A minibinder for a fungal NTF2 domain

Let's begin with the surface our binder covers. On the target, an NTF2 domain-containing protein from Eurotiomycetidae, a helix and nearby loops lie beside strands bearing phenylalanines, giving a mix of oily and polar side chains. Our 91-residue minibinder meets this surface with its second and third helices.

Here is the target: MATRSEDVLTRVSTDAATEFVQSFYPALQSNRAAIASFYSQPTSTILFNGNAVADGNAVQEIFVNQMPPTHYEVQSFDCQVINPTYPTPTTSGVKLPNQTTVKDMSILLVVSGYVRFGESRDLPQRGFSETFMLVPNPTADAPKGKRRREWLIQTQNFRLVV

And the starting binder: SRFLREFAREFARLVEEDLPGLSRRLLAKFRQAFNFFRVVISAFGGEEEYEEYFERFLRVLERYLRNHPRRFRRFERRLRRAFRRLLRRYR

Predicted complex (target, then binder):
């Protein structure tokens, strides 16, 4: 059925987004040495309240060396599959979702929640929202069988709200 | 905020005055560290956190200038003075 391919892509993207959220924010909190491993090399754009950060290694350096302890509380996230080959001139039609493989995909991910800077629960929580573009990891299937992250941050735009 | 705008101006001035000739790479690292300082400071509700986090920020800059400790010491002293002066003025 035509909807079967869309169901697969939706499941893949939802699973990827869920796994990413469940691993990324804990890494920012308590496994900061792993932060750079979430980012593609090269990255595209990384913004923190409108301020550019060069790459994932720079993000990791900031969290390891400069950021106070942080606590994230993710409230919601939404994702959308982005197919870079969609506007293809190859057909009377655009490549349909059921003809697209996972490796052709990007995932637009929007996360909203609260963050507290500092360990004391008396410190204020601030709302945040951020957008990611997640791309497939080209080396996820490395011959040595060591598991690798399947999806990497290419683009990130973090904003404090309220 | 007025505090952060004025402090950004002072930070830029002191980098130019006390740390002339920093490489483009090092200037970018200084700018990145300052931008994160601004974001985190804007999230705090009291000045006690400001001083603690300012100390973390200074240690990052000191690390970037570990090969130039005398230049950093003069810069650090003047930046602390500017920070405290502006904190009193606006808080």
């Amino acid at each position: 059925m035509a909807t079967r391919s869309e169901d697969v892509l939706t499941r893949v993207s939802t699973d990827a987004a869920t796994e990413f959220v469940q691993s990324f924010y804990p890494a920012l909190q308590s496994n900061r040495a792993a932060i750079a491993s979430f980012y593609s090399q090269p990255t595209s754009t990384i913004l923190f309240n409108g301020n550019a950060v060069a790459d994932g290694n720079a993000v990791q350096e900031i969290f390891v060396n400069q950021m106070p302890p942080t606590h994230y509380e993710v409230q919601s996230f939404d994702c959308q599959v982005i197919n870079p080959t969609y506007p293809t001139p190859t057909t009377s039609g655009v490549k349909l979702p059921n003809q697209t493989t996972v490796k052709d995909m990007s995932i637009l991910l929007v996360v909203s929640g609260y963050v507290r800077f500092g360990e004391s629960r008396d410190l204020p929580q601030r709302g945040f929202s951020e957008t990611f573009m997640l791309v497939p990891n080209p080396t996820a299937d490395a011959p040595k069988g060591k598991r690798r992250r399947e999806w990497l941050i290419q683009t990130q735009n973090f904003r404090l709200v309220v | 905020s007025r505090f952060l705008r004025e402090f950004a101006r002072e930070f830029a001035r002191l980098v130019e005055e006390d740390l002339p000739g920093l490489s483009r790479r090092l200037l970018a690292k200084f700018r990145q560290a300052f931008n994160f300082f601004r974001v985190v400071i804007s999230a705090f509700g009291g000045e006690e956190e400001y001083e603690e986090y300012f100390e973390r920020f200074l240690r990052v800059l000191e690390r970037y200038l570990r090969n130039h400790p005398r230049r950093f010491r003069r810069f650090e002293r003047r930046l602390r003075r500017a920070f405290r002066r502006l904190l009193r003025r606006y808080r």

Every structure and effect on binding here is a computed estimate, presumably reasonable but never measured. Each variant is built on, and compared with, the best design so far, the incumbent. Substitutions are always in the binder.

1. We start with A33V+F37V in helix 2. A33 makes a backbone hydrogen bond to target Q66, which F37 only grazes. By our prediction, this variant probably binds far less strongly, so we keep the starting design. No reliable pose emerges. Valine is a poorer helix former than alanine and may disturb this segment, but we cannot separate the two substitutions.

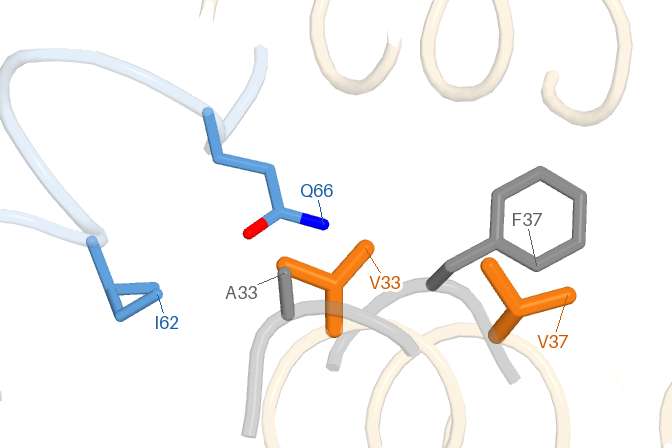
A33V+F37V laid onto the earlier pose by target I62 and Q66, with old side chains gray, new ones orange and target residues blue. Only one of the repeated predictions is pictured each time, with dashes for its possible hydrogen bonds; some don't hold up in repeat predictions, and the text doesn't count them.

2. Next is R38E+R56Y. R38, in helix 2, brushes target N51, while R56, in helix 3, skims target Q66 through P69. The predicted hold is looser, and the incumbent stays. E38 has no lasting contact; Y56 rests on target M67 and P68 and hydrogen-bonds to the M67 backbone. However, binder A33 loses its bond to target Q66, and such losses may outweigh the gains.

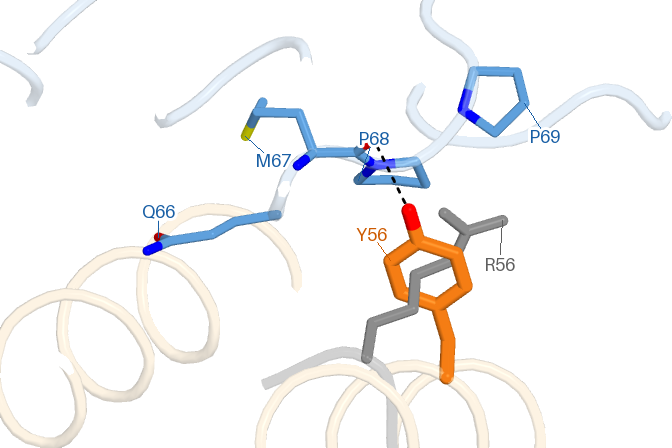
R56Y with target Q66, M67, P68 and P69.

3. Take F57W+V60A in helix 3, where F57 barely reaches target Q66 and V60 lies against target N65 and Q66. We expect about the same affinity, so neither is kept. W57 now leans on that glutamine and A60 retains both partners, suggesting some latitude in size here.

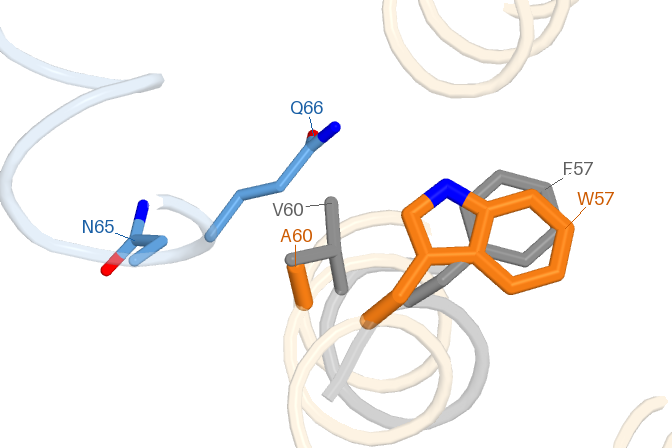
F57W+V60A with target N65 and Q66.

4. Now consider F36Y+A43P+F57E. In helix 2, F36 sits against target F48, V53 and I62, and A43 against target F117; F57 grazes target Q66. The combination is predicted to be highly detrimental, and is dropped. There is no trustworthy pose to inspect. Proline, which disrupts helical hydrogen bonding, is a plausible suspect, though not an isolated one.

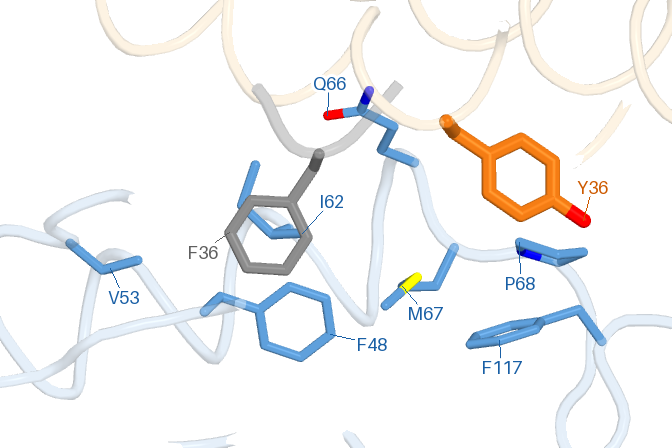
F36Y laid onto the earlier pose, with target F48, V53, I62, Q66, M67, P68 and F117.

5. V40A trims a helix 2 side chain that presses on target M67, P68 and F117. This variant is predicted to bind more avidly, and becomes the incumbent. A40 only brushes target I62, Q66 and M67, and the pose shifts. Binder F36 gains target A58, E61 and Q66, while binder K29 gives up its salt bridge to target E61. Less bulk perhaps lets the helix settle more comfortably.

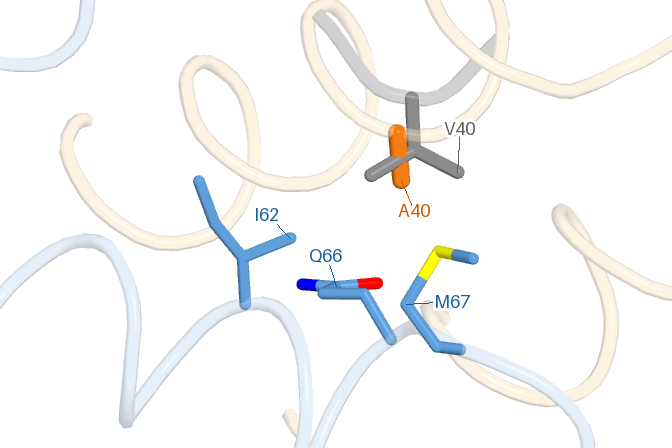
V40A with target I62, Q66 and M67, the old binder laid onto the new pose.

6. In Q32R+E49Q, helix 2's Q32 starts out barely reaching target E61, and helix 3's E49 has no steady partner. The pair makes predicted binding stronger, and both carry forward. R32 forms a salt bridge with target E61, while Q49 hydrogen-bonds to the backbone of target F117 and lies against L123. An amide can donate a hydrogen bond where a carboxylate cannot, though either substitution could explain the gain.

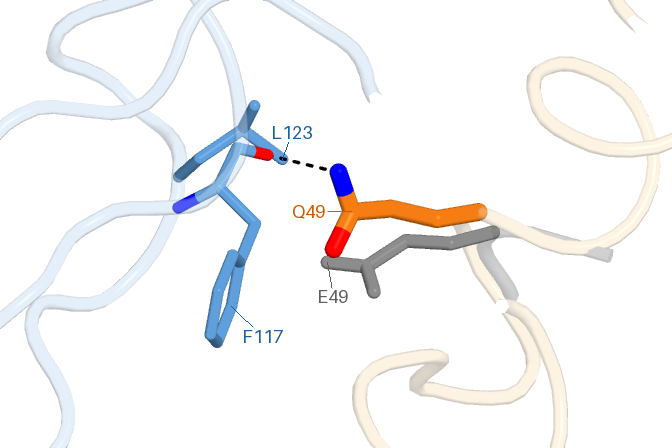
E49Q with target F117 and L123.

7. A43Q+F44L takes us further along helix 2. A43 touches target F48 and bonds through its backbone to target N49; F44 nestles among target F48, F63, M67, F117 and F158. The variant is expected to bind much less strongly, and is set aside. Q43 hydrogen-bonds to target N49. L44 reaches target L160 and R126 but retains only F117 from its old cluster, so lost aromatic packing may be the cost.

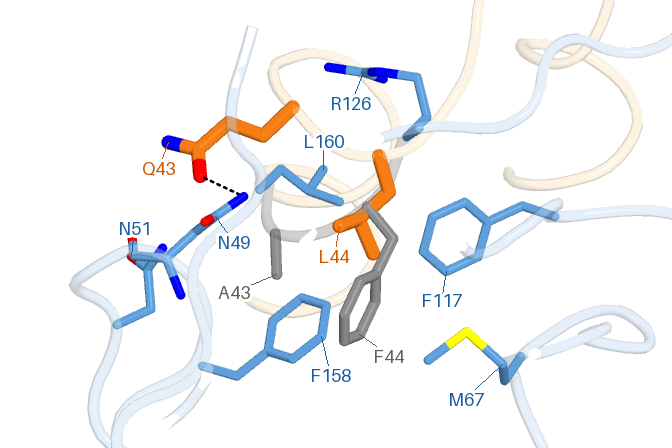
A43Q+F44L with target N49, N51, M67, F117, R126, F158 and L160.

8. F37M+Q49I replaces a residue grazing target Q66 and the glutamine engaging target F117 and L123. The modelled hold is looser, so the incumbent stands. M37 grazes as before. I49 touches target F117, but its side chain cannot hydrogen-bond, which plausibly explains the decline.

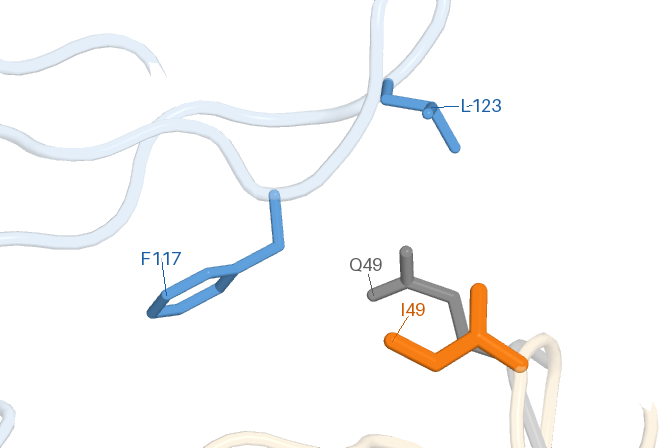
Q49I with target F117 and L123.

9. Consider A40G+E48A+R56E. A40 lightly touches target I62, Q66 and M67; in helix 3, E48 skims target P124 and R56 lies along target Q66, M67 and P68. We expect a large loss in affinity, and keep none of them. The complex cannot be placed with confidence. Glycine may loosen the helix, or glutamate may fail to replace arginine's long packing surface.

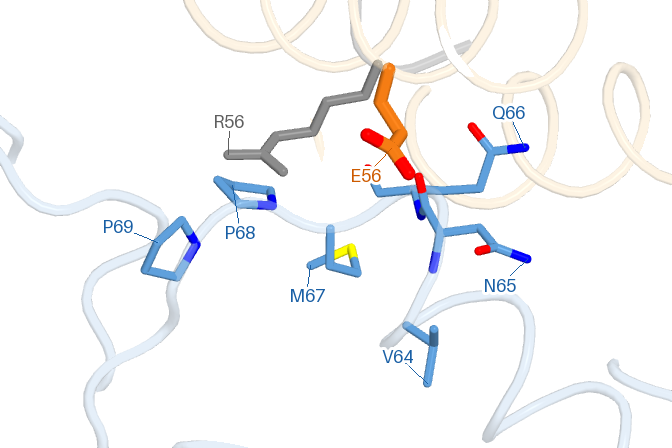
R56E laid onto the earlier pose, with target V64 through P69.

10. With F36L+A43M+F57L, we alter F36, resting on target A58, E61, I62 and Q66; A43, beside target F48 and N49; and F57, near target Q66. This is predicted to be very detrimental, and is discarded. L36 retains only target E61 and I62, M43 adds target I62, and L57 stays peripheral. Reduced coverage at 36 or crowding at 43 could be responsible.

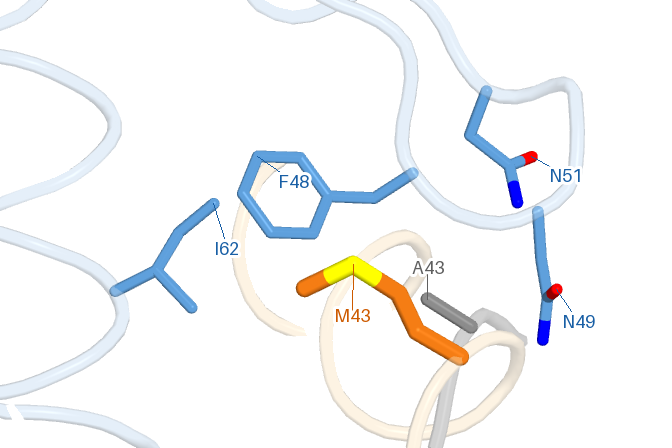
A43M with target F48, N49, N51 and I62.

11. D18V+F30L+Y64E changes helices 1, 2 and 3, respectively, at positions with no steady target contact. This variant is predicted to bind more avidly, and all three join the incumbent. The new residues make no steady contact either, so the interface does not explain the gain.

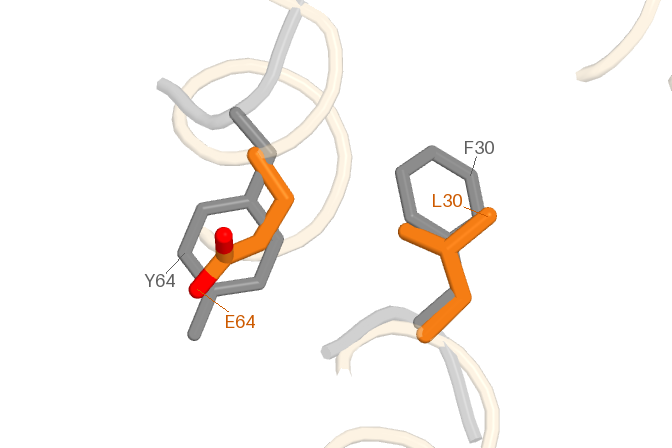
F30L+Y64E, with no target residue near enough to draw.

12. A40F puts a ring where alanine brushes target I62, Q66 and M67. It makes computed binding much weaker, so alanine stays. F40 presses on all three and on target P68, but binder F36, V39 and F44 lose target Q66, I62 and F63, respectively. The ring seems to act as a wedge, gaining contacts at its neighbours' expense.

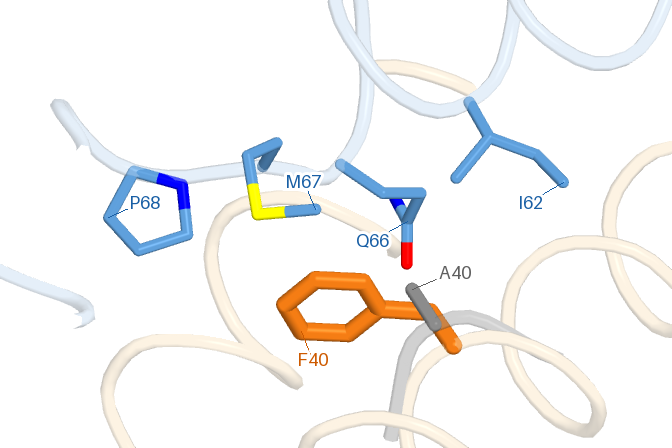
A40F with target I62, Q66, M67 and P68.

13. Now we try F36H+S42E+E55D. F36 covers target A58, E61, I62 and Q66, nearby S42 skims target N49 and N51, and helix 3's E55 lacks a steady partner. As modelled, the variant probably binds about as strongly, and is not adopted. H36 keeps all but target A58, E42 meets target N51, and D55 stays free. Histidine's flat ring may stand in for phenylalanine's.

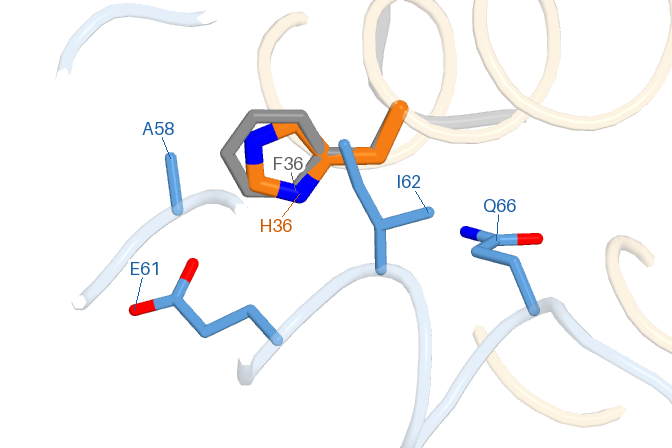
F36H with target A58, E61, I62 and Q66.

14. A43W+Q49N+Y53N replaces A43, at target F48 and N49; Q49, at target F117 and L123; and helix 3's Y53, on target M67 and P68. The predicted hold is far looser, and the incumbent remains. W43 enters the hydrophobic cluster that binder F44 occupies, and F44 loses target F48. The shorter binder N49 misses its hydrogen bond, while N53 bonds to target Q66 and binder A33 no longer does. Competition between the rings may contribute.

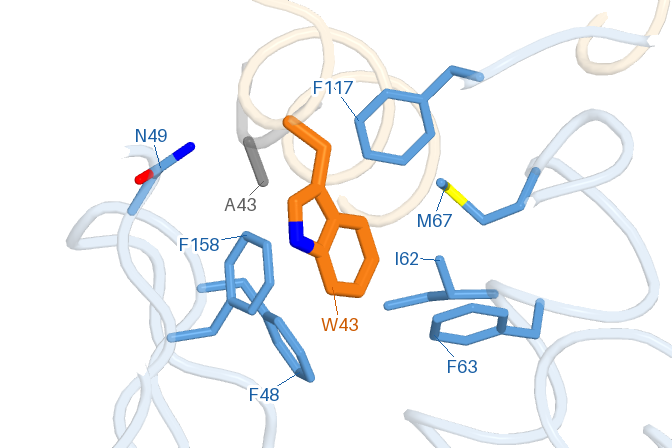
A43W with target F48, N49, I62, F63, M67, F117 and F158.

15. A12E+F36H pairs a helix 1 position lacking steady contact with the ring on target A58, E61, I62 and Q66. We expect rough parity with the incumbent, which stays. E12 remains unengaged and H36 preserves those contacts, suggesting that ring shape matters more here than oiliness.

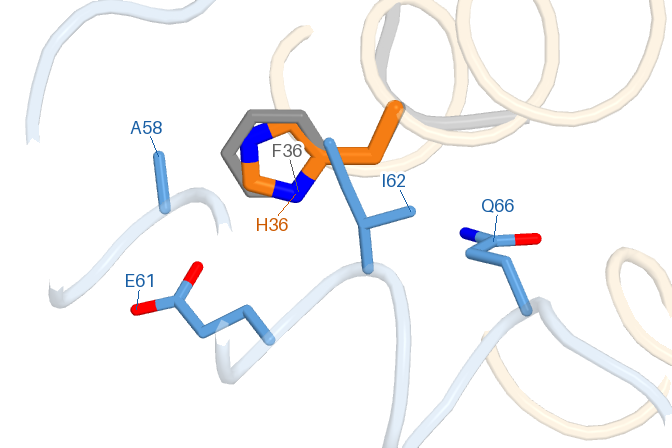
F36H against target A58, E61, I62 and Q66.

16. E6D+L86A shortens side chains in helices 1 and 4, neither in steady touch with the target. The pair is predicted to be neutral, and is not retained. Both replacements also stay off the interface, presumably why little changes.

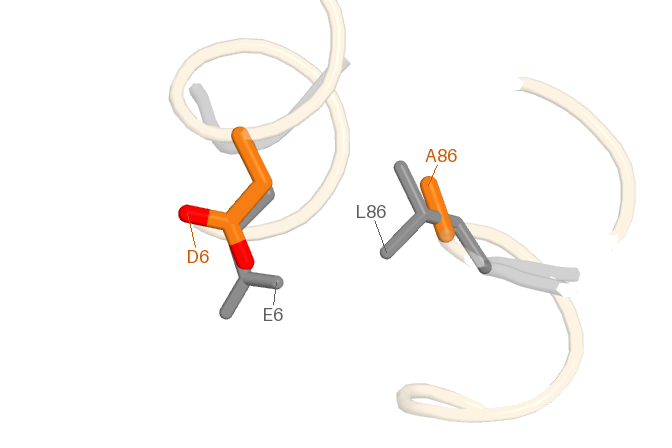
E6D+L86A, with no target residue close enough to show.

17. L4M+F36H+F75L changes unengaged residues in helices 1 and 4, plus the ring covering target A58, E61, I62 and Q66. The variant is expected to bind about as well as the incumbent, which we keep. M4 and L75 find no steady partner, and H36 holds the same ones as phenylalanine, again suggesting a workable replacement.

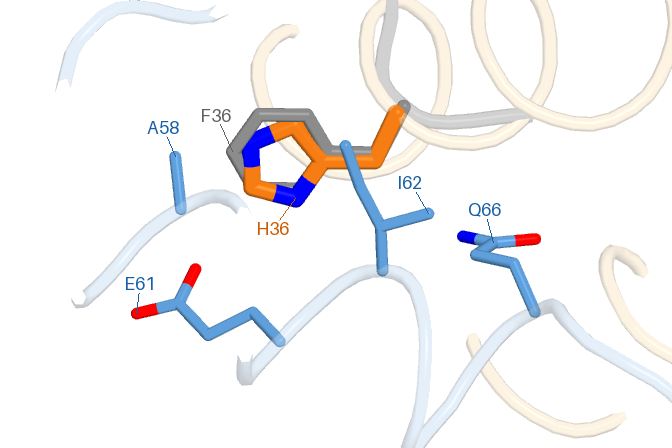
F36H beside target A58, E61, I62 and Q66.

Our best design, then, is variant 11. It carries D18V+F30L+Q32R+V40A+E49Q+Y64E, has a confidently modelled interface, and is predicted to bind far better than the start.

Here is its sequence: SRFLREFAREFARLVEEVLPGLSRRLLAKLRRAFNFFRVAISAFGGEEQYEEYFERFLRVLERELRNHPRRFRRFERRLRRAFRRLLRRYR

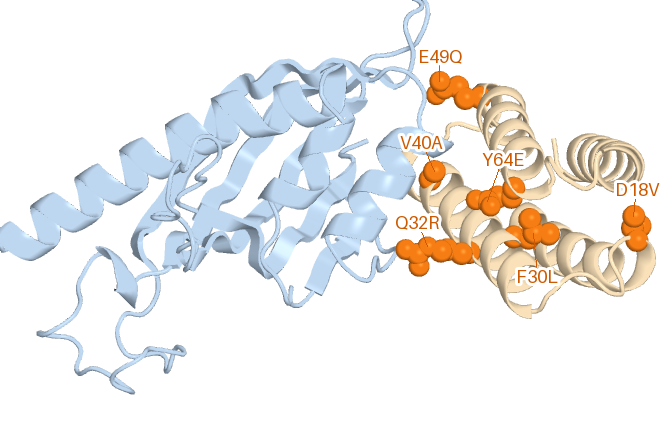
The final complex, with the target pale blue, the binder pale orange and side chains that differ from the start as orange spheres.

So what does this target want? Along binder helix 2, the predictions favor phenylalanine at 44, seated among target F48, F63, M67, F117 and F158, and phenylalanine or histidine at 36 against the target's helix. They favor alanine at 40, which beats both valine and phenylalanine in single substitutions, and alanine at 43, although its replacements all come with other changes.

Around that core, they favor binder R32 facing target E61 together with binder Q49 bonding to the target's F117 backbone. The best design also keeps A33's backbone bond to target Q66, and Y53 and R56 across target M67 and P68. D18V+F30L+Y64E appears to help as a group, for reasons unknown. The predictions argue against bulk at 40 or 43 and, more tentatively, against proline or glycine in helix 2 and new contacts that displace established ones.